User: The target is a bacterial ribosomal protein S18-alanine N-acetyltransferase. Where does this 75-residue minibinder sit on it?

Target sequence: MPDHLSAENIHSAIRGLDSRLEDDSDERFSVEPMKPADLAQVLAIERESFDSPWSKSSFEAELGKSYAGLRVARIKGGDHIGPVLGYICFWLVADELQITNLAVHPEFRHRSIGWQLLVDAFQFGKAAGARLAVLEVGRSNKAARALYEKLGFVVVHKRPCYYPESREDGLVMELNPIVS

Starting binder: SMTKAELIQMMKEIRAGIIKQLDAAVEPDNIARLQKLLDEVTALIAEAQVSDDMDNLKNRLRSIAFRFQHVPVED

In silico complex, binder last:
Amino acid sequence: MPDHLSAENIHSAIRGLDSRLEDDSDERFSVEPMKPADLAQVLAIERESFDSPWSKSSFEAELGKSYAGLRVARIKGGDHIGPVLGYICFWLVADELQITNLAVHPEFRHRSIGWQLLVDAFQFGKAAGARLAVLEVGRSNKAARALYEKLGFVVVHKRPCYYPESREDGLVMELNPIVS
Amino acid sequence: SMTKAELIQMMKEIRAGIIKQLDAAVEPDNIARLQKLLDEVTALIAEAQVSDDMDNLKNRLRSIAFRFQHVPVED
Repeated sequence: MPDHLSAENIHSAIRGLDSRLEDDSDERFSVEPMKPADLAQVLAIERESFDSPWSKSSFEAELGKSYAGLRVARIKGGDHIGPVLGYICFWLVADELQITNLAVHPEFRHRSIGWQLLVDAFQFGKAAGARLAVLEVGRSNKAARALYEKLGFVVVHKRPCYYPESREDGLVMELNPIVS
Repeated sequence: SMTKAELIQMMKEIRAGIIKQLDAAVEPDNIARLQKLLDEVTALIAEAQVSDDMDNLKNRLRSIAFRFQHVPVED
């Protein structure tokens, strides 16, 4: 009988993979440098994750910056072009790691991928001489704020919104020093 | 440990990024923000030639970079 590519079969395969992502002894994904070939999947996640998503040209510009790091979480065991689970973007400026973007595929949220992307960025930053990390997050983004607070970030500034179309204040959060 | 020469090189790379984005910008608010940042990093490069206060230079570069990343890319 021919195989059928049904929504149920696809969701079942994803759920099976999800349970494997919790197993440290058999790493189910890796964090690696973002490549131009990843951008289609990155942009799809970006557009689903943010009201004002970065453009393709924004990601391309970041890939060309010597002070920028762009990394993806990808399912292990396949080609380098396998599914992207999430990504993190940051700048290394003097002794500071500035997180510029972080997103996780909607179907893989609440699976510690965001945590792992941040830890990977911290390890990368510490190896390059960073001592602290900083980011900005929307005031209403409770899930992201909880993740950052669990990692030890604290609010150090509030940036009020000046435009009527903006929906919320931004919070600047800092982790000082970076811990593993 | 970052040397002053390495820090100045980073200042120049960030300035180059600001210039590139400014050249493409058409929104007046973005132009104004980028021009201010360009003036600030240019002054910082000049001060780095004569200042040995590495913490001050680093703090100012970090502030410039943080504000630069928040100016939207228009293209």

Expert: It covers a patch of strands and loops, where target Trp91, Val93 and Val134 offer nonpolar surface beside acidic Asp95, Glu96 and Glu136. The binder's helix 3 makes most of the contacts, while helix 1 reaches the target loop carrying Tyr67. Every structure and binding verdict here is a computed prediction, not a measurement.

User: The starting design is the first incumbent. In helix 3, Lys58 touches target Ala94 and His70 hydrogen-bonds to target Glu136. Can Lys58→Glu/His70→Thr out-bind it?

Expert: No, it is predicted to fall far short. The binder shifts, and Thr70 loses the hydrogen bond and only grazes target Tyr162. Glu58 still touches target Ala94, but its charge may be unwelcome beside the target's acids.

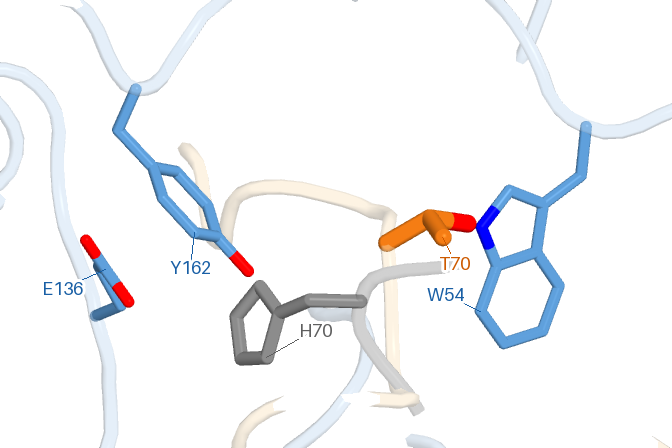
His70→Thr, with the old side chain gray, the new one orange, and target Trp54, Glu136 and Tyr162 blue. In every panel, a dashed line is a polar contact in that particular model; the description keeps to bonds found in a majority of the models.

User: Ile14 in helix 1 rests on target Tyr67, and Arg62 in helix 3 forms salt bridges with target Asp95 and Glu96. What's the verdict on Ile14→Thr/Arg62→Asn?

Expert: Unfavorable: much weaker predicted binding. No reliable pose emerges, perhaps because a nonpolar contact and a complementary charge are given up together.

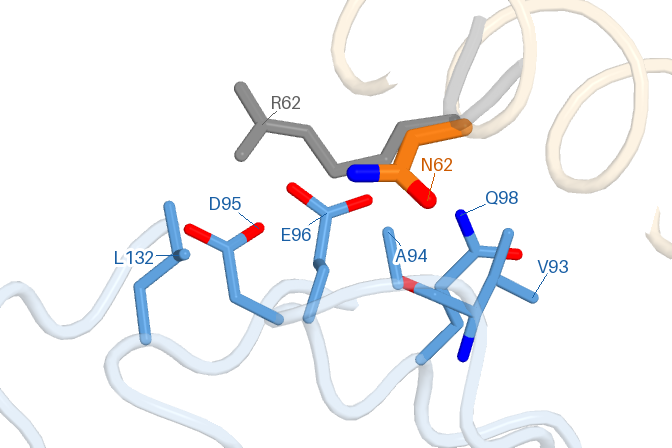
Arg62→Asn, overlaid on the earlier pose, near target Asp95, Glu96 and Gln98.

User: Is complex formation favored by Met11→Gln/Arg62→Lys? Met11 in helix 1 has no steady target contact, and Arg62, besides its salt bridges, lies near target Arg131.

Expert: Favored, in the prediction, so both edits enter the incumbent. Gln11 makes no steady contact either. Lys62 keeps the bridge to target Asp95, loses the one to Glu96, and joins binder Ile14 in newly touching target Val93. It also avoids the like charge of target Arg131, which may help, though neither edit is tested alone.

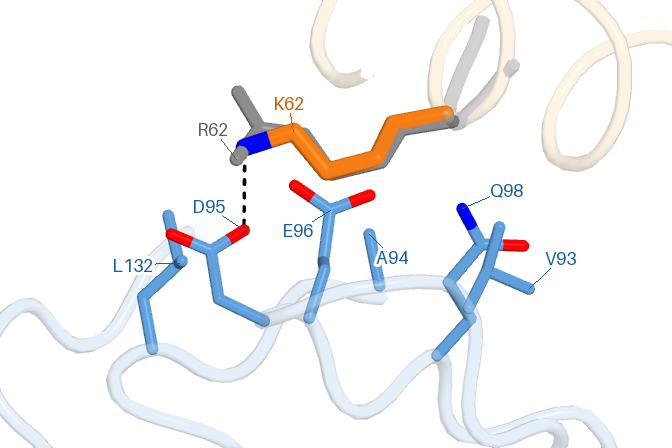
Arg62→Lys near target Val93, Asp95 and Glu96.

User: Ile14 now touches target Tyr67 and Val93. Gln69 in helix 3 meets target Trp91 and Thr100 and hydrogen-bonds to Gln98. Is Ile14→Leu/Gln69→Asn a stronger binder or a weaker one?

Expert: A much weaker one, as modelled. The binder shifts, Leu14 moves to target Trp91, and the shorter Asn69 lacks the bond to target Gln98. Binder His70 also loses its bond to target Glu136. New backbone hydrogen bonds apparently fail to compensate.

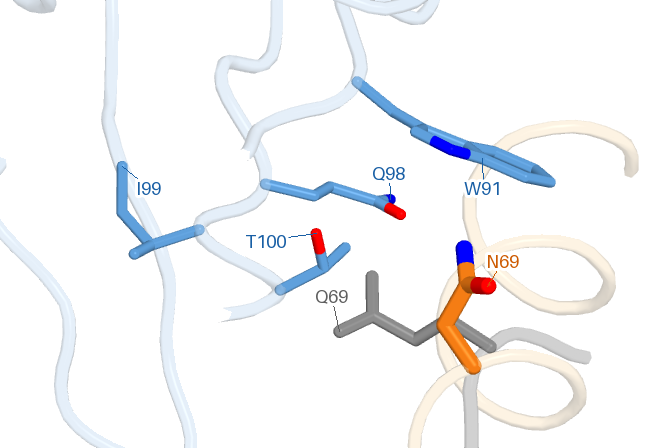
Gln69→Asn near target Trp91, Gln98 and Thr100.

User: Arg33 in helix 2 sits near the like-charged target Arg159, and His70 bonds to target Glu136. Does Arg33→Gln/His70→Trp outperform the incumbent?

Expert: No, it is predicted to underperform. Gln33 has no steady contact, and Trp70 lies against target Glu136 and Tyr162 without the hydrogen bond. Added bulk may be a poor exchange for that polar contact.

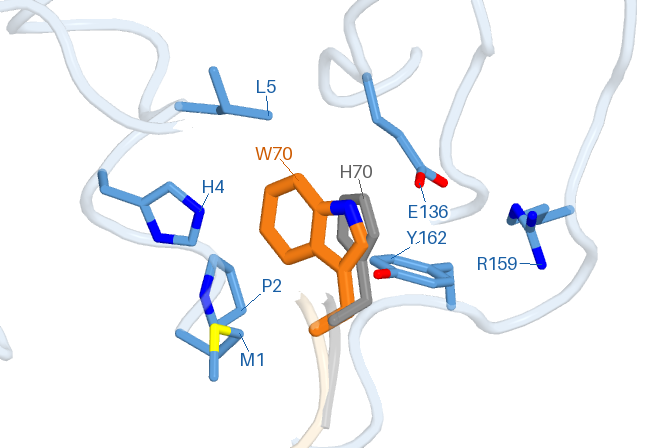
His70→Trp near target Glu136, Arg159 and Tyr162.

User: Ala65 in helix 3 nestles against target Trp91 and Val93, while terminal Asp75 hydrogen-bonds to target Ser55. Can Ala65→Met/Asp75→Ile out-bind the incumbent?

Expert: No, it falls far short in the model, with no dependable placement. Methionine may overfill alanine's space, and the isoleucine side chain cannot hydrogen-bond.

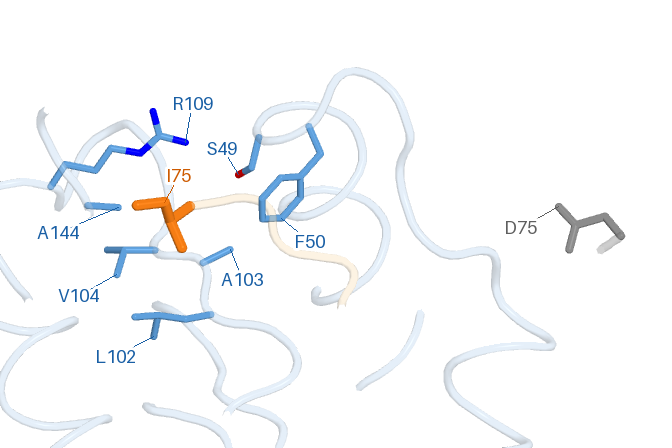
Asp75→Ile, overlaid on the earlier pose, near target Ser49, Phe50 and Arg109.

User: Met10 in helix 1 touches target Val93, and His70 bonds to target Glu136. What's the verdict on Met10→Val/His70→Asn?

Expert: Unfavorable: far weaker computed binding. Asn70 hydrogen-bonds to both target Glu136 and Tyr162, so a bond to Glu136 is not enough. Val10 moves to target Tyr67, and both it and binder Ile14 are off target Val93, a plausible cost.

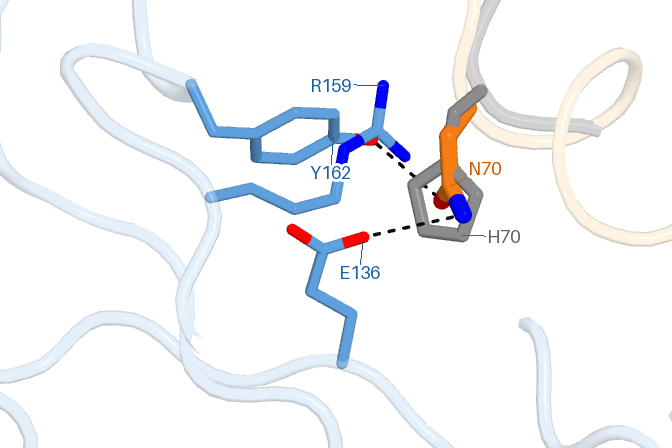
His70→Asn near target Glu136, Arg159 and Tyr162.

User: Phe68 in helix 3 lies against target Trp91, and Asp75 bonds to target Ser55. Does Phe68→Arg/Asp75→Ser favor or disfavor the complex?

Expert: It is predicted to disfavor it strongly, and the pose is uncertain. A charged side chain probably replaces the aromatic ring poorly against tryptophan, though the terminal edit may contribute.

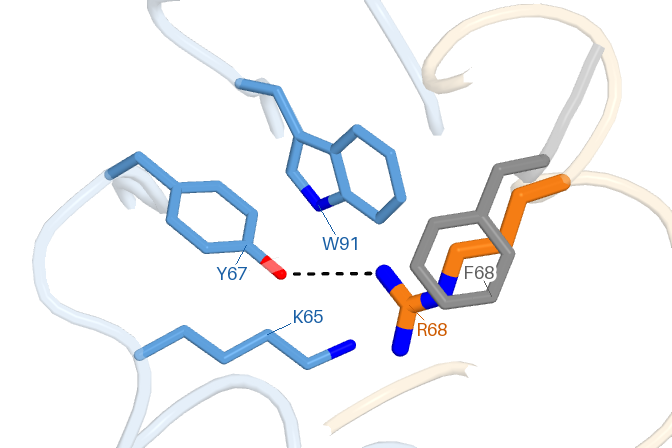
Phe68→Arg near target Lys65, Tyr67 and Trp91.

User: Leu61 in helix 3 covers target Val93, and Gln69 contacts target Trp91, Gln98 and Thr100. Is Leu61→Gln/Gln69→Asp stronger or weaker?

Expert: Much weaker, by prediction, with no trustworthy pose. Both edits put more polar groups against nonpolar surface, where shedding water is likely to be costly.

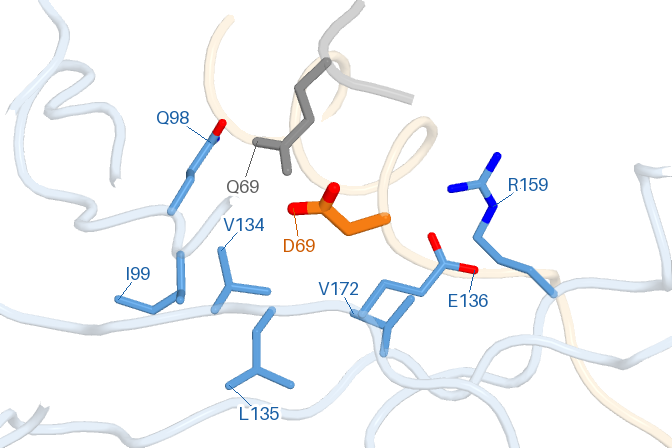
Gln69→Asp, overlaid on the earlier pose, near target Gln98, Val134 and Glu136.

User: Does Ile14→Val/Arg33→Ala outperform the incumbent? Ile14 spans target Tyr67 and Val93, and Arg33 is near target Arg159.

Expert: No, it is expected to underperform badly. Val14 only brushes target Tyr67, and Ala33 has no steady contact. Binder Lys62 gains a salt bridge to target Glu96 but leaves Val93. The lost packing seems to outweigh any electrostatic gain.

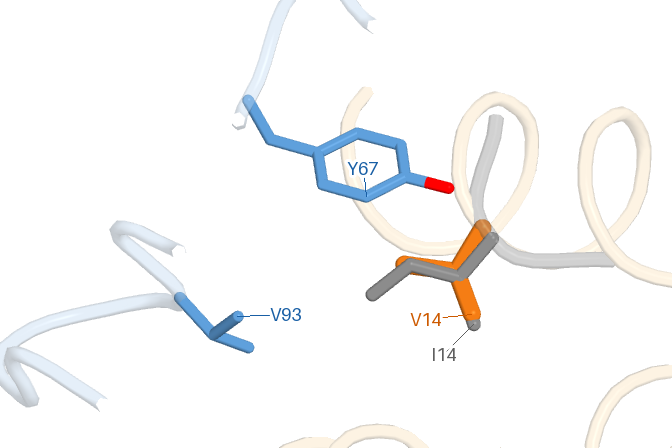
Ile14→Val near target Tyr67 and Val93.

User: With Arg33 near target Arg159 and Phe68 on target Trp91, can Arg33→Leu/Phe68→Tyr out-bind the incumbent?

Expert: No, predicted binding falls far short. Tyrosine keeps the ring, but there is no credible pose, so contacts cannot explain the drop.

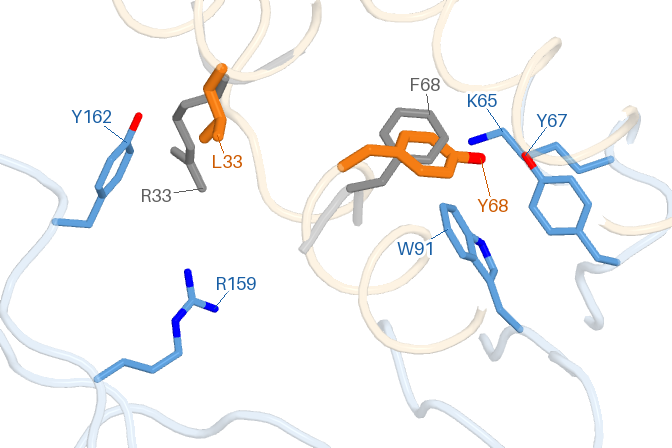
Arg33→Leu/Phe68→Tyr, overlaid on the earlier pose, near target Trp91 and Arg159.

User: What's the verdict on Ile14→Trp/Gln69→Asn? Ile14 touches target Tyr67 and Val93, and Gln69 bonds to target Gln98.

Expert: Unfavorable: far weaker modelled binding, without a settled pose. Tryptophan may be too bulky here, but both steps containing Asn69 fare badly, so either edit could be responsible.

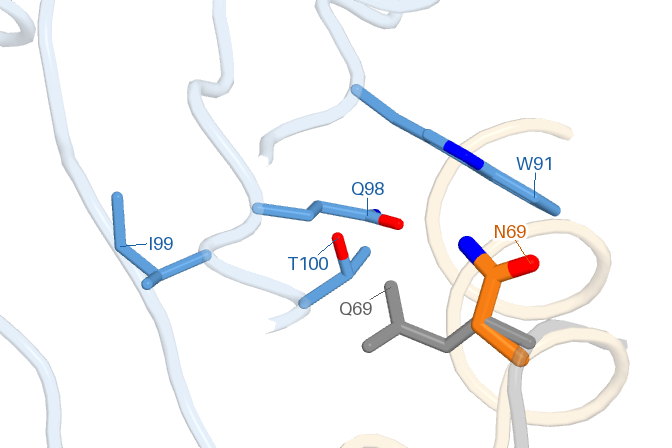
Gln69→Asn, overlaid on the earlier pose, near target Trp91, Gln98 and Thr100.

User: Phe66 in helix 3 covers target Gln98, Val134 and Val172, and Phe68 meets target Trp91. Is complex formation favored by Phe66→Arg/Phe68→Leu?

Expert: Strongly disfavored, in the prediction. Arg66 forms salt bridges with target Glu96 and Glu174 and still touches Val134, while Leu68 stays on target Trp91. However, the binder shifts and its His70 loses the bond to target Glu136. Charge pairing apparently cannot replace the fit of the two rings.

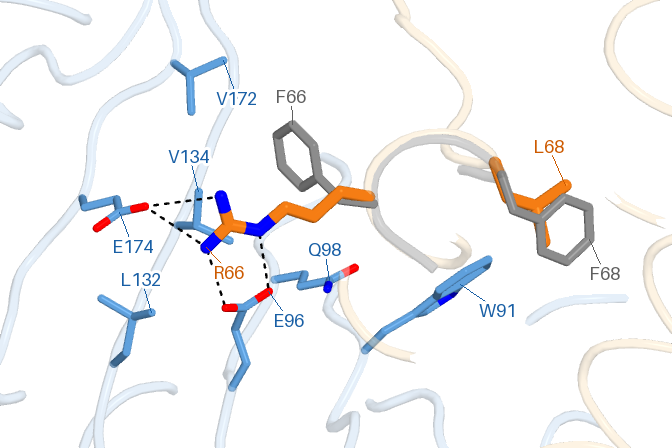
Phe66→Arg/Phe68→Leu near target Trp91, Glu96, Val134 and Glu174.

User: Gly17 in helix 1 grazes target Tyr67, and Phe68 rests on target Trp91. Is Gly17→Glu/Phe68→Glu stronger or weaker?

Expert: Far weaker, as computed, with no reliable placement. A carboxylate facing target Trp91 is a likely cause, though this step cannot separate the edits.

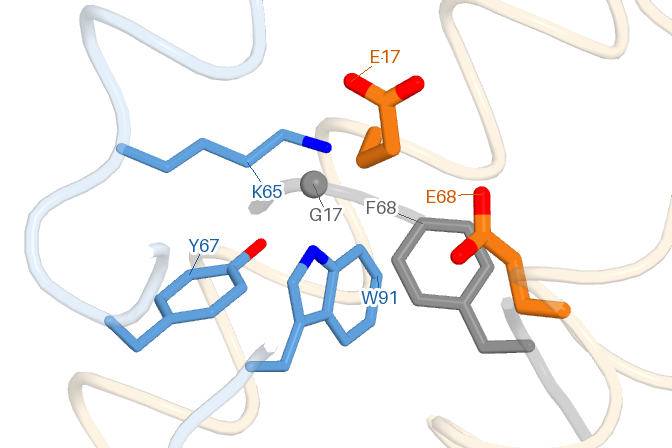
Gly17→Glu/Phe68→Glu near target Lys65, Tyr67 and Trp91.

User: Leu61 contacts target Val93, and Phe66 contacts target Gln98, Val134 and Val172. Does Leu61→Glu/Phe66→Tyr outperform the incumbent?

Expert: No, it underperforms by a wide predicted margin, and its pose is unresolved. The target's valines presumably offer no partner for a new charge or hydroxyl.

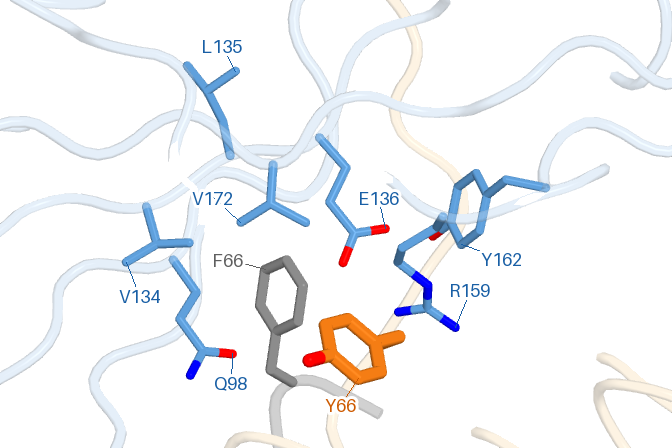
Phe66→Tyr, overlaid on the earlier pose, near target Gln98, Val134 and Val172.

User: Met10 touches target Val93, and Gln69 contacts target Trp91, Gln98 and Thr100. Can Met10→Gln/Gln69→Ser out-bind the incumbent?

Expert: Yes, it is predicted to, and both edits carry forward. Gln10 stays on target Val93 and hydrogen-bonds to the backbone of target Leu92 and Ala94. Ser69 keeps only target Trp91, while binder Phe66 gains a backbone hydrogen bond with target Gln98. Glutamine may combine methionine's reach with polar anchoring, and the small serine may let helix 3 settle.

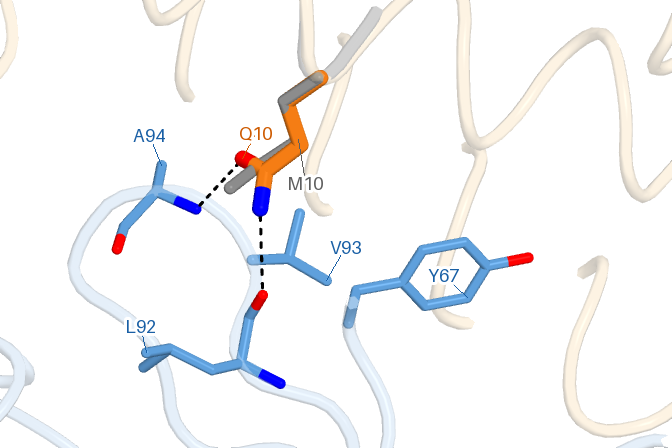
Met10→Gln near target Leu92, Val93 and Ala94.

User: Ala65 sits against target Trp91 and Val93, and Phe68 shares that tryptophan. What's the verdict on Ala65→Ser/Phe68→Tyr?

Expert: Unfavorable: weaker predicted binding. Both keep their contacts, and Ser65 even adds a hydrogen bond to target Gln98. The contacts don't explain the loss, though partly burying hydroxyls may carry a cost.

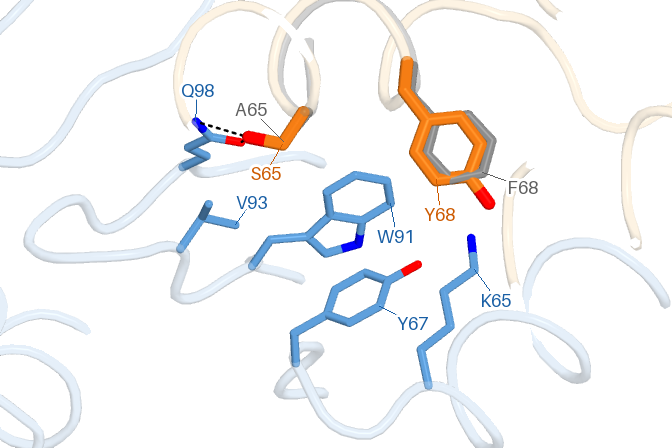
Ala65→Ser/Phe68→Tyr near target Trp91, Val93 and Gln98.

User: Gly17 only brushes target Tyr67, and Lys58 touches target Ala94. Does Gly17→Asp/Lys58→Met favor or disfavor the complex?

Expert: It favors it in the model, and both edits are kept. Asp17 lies against target Lys65 and Tyr67 and hydrogen-bonds to the tyrosine. Met58 touches target Asp95 as well as Ala94. Each broadens the interface, so either or both may account for the gain.

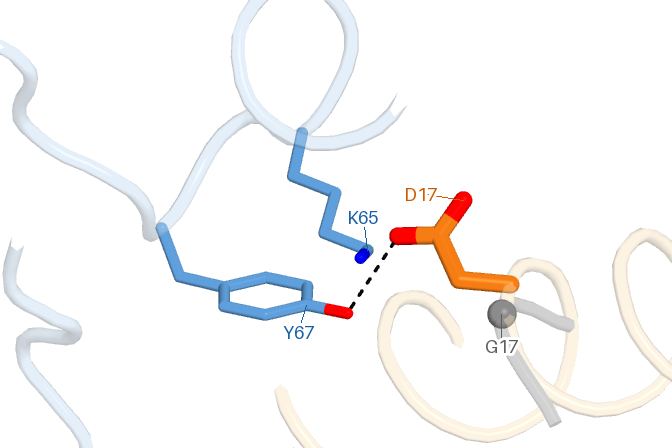
Gly17→Asp near target Lys65 and Tyr67.

User: Which design is best overall?

Expert: The one carrying Met10→Gln/Met11→Gln/Gly17→Asp/Lys58→Met/Arg62→Lys/Gln69→Ser. It is predicted to bind far better than the start, with a confidently modelled interface.

Final binder: SMTKAELIQQQKEIRADIIKQLDAAVEPDNIARLQKLLDEVTALIAEAQVSDDMDNLMNRLKSIAFRFSHVPVED

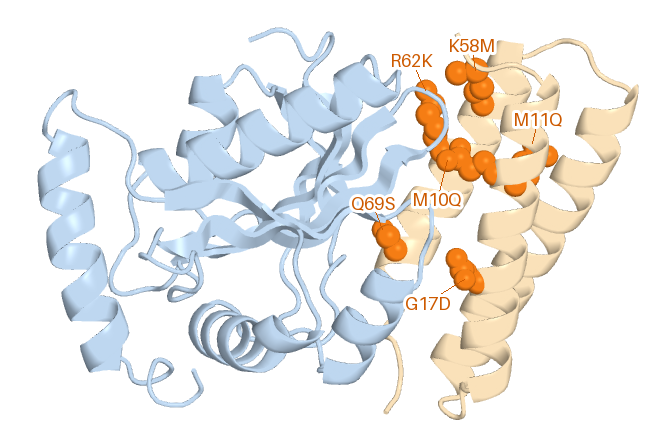
The final complex, with the target pale blue, the binder pale orange and the changed side chains as orange spheres.

User: What does this target want from a binder?

Expert: The predictions favor a nonpolar face on binder helix 3: Leu61 on target Val93, a small Ala65 against target Trp91 and Val93, Phe66 over target Val134 and Val172, and Phe68 on target Trp91. In helix 1, they favor Ile14 against target Tyr67.

Around that core, they favor polar groups with specific partners: Gln10 for the backbone of target Leu92 and Ala94, Glu13 for target Ser66, Asp17 for target Tyr67, and a positive Lys62 for target Asp95. Binder Met58 and a small Ser69 also belong to the favored set.

They argue against charges or hydroxyls in the core, extra bulk at binder position 65, and replacing binder Ile14 or His70. Because the edits come in pairs, each single-position preference is an inference. Across these steps, extra hydrogen bonds or salt bridges do not rescue predicted binding when the core packing is disturbed.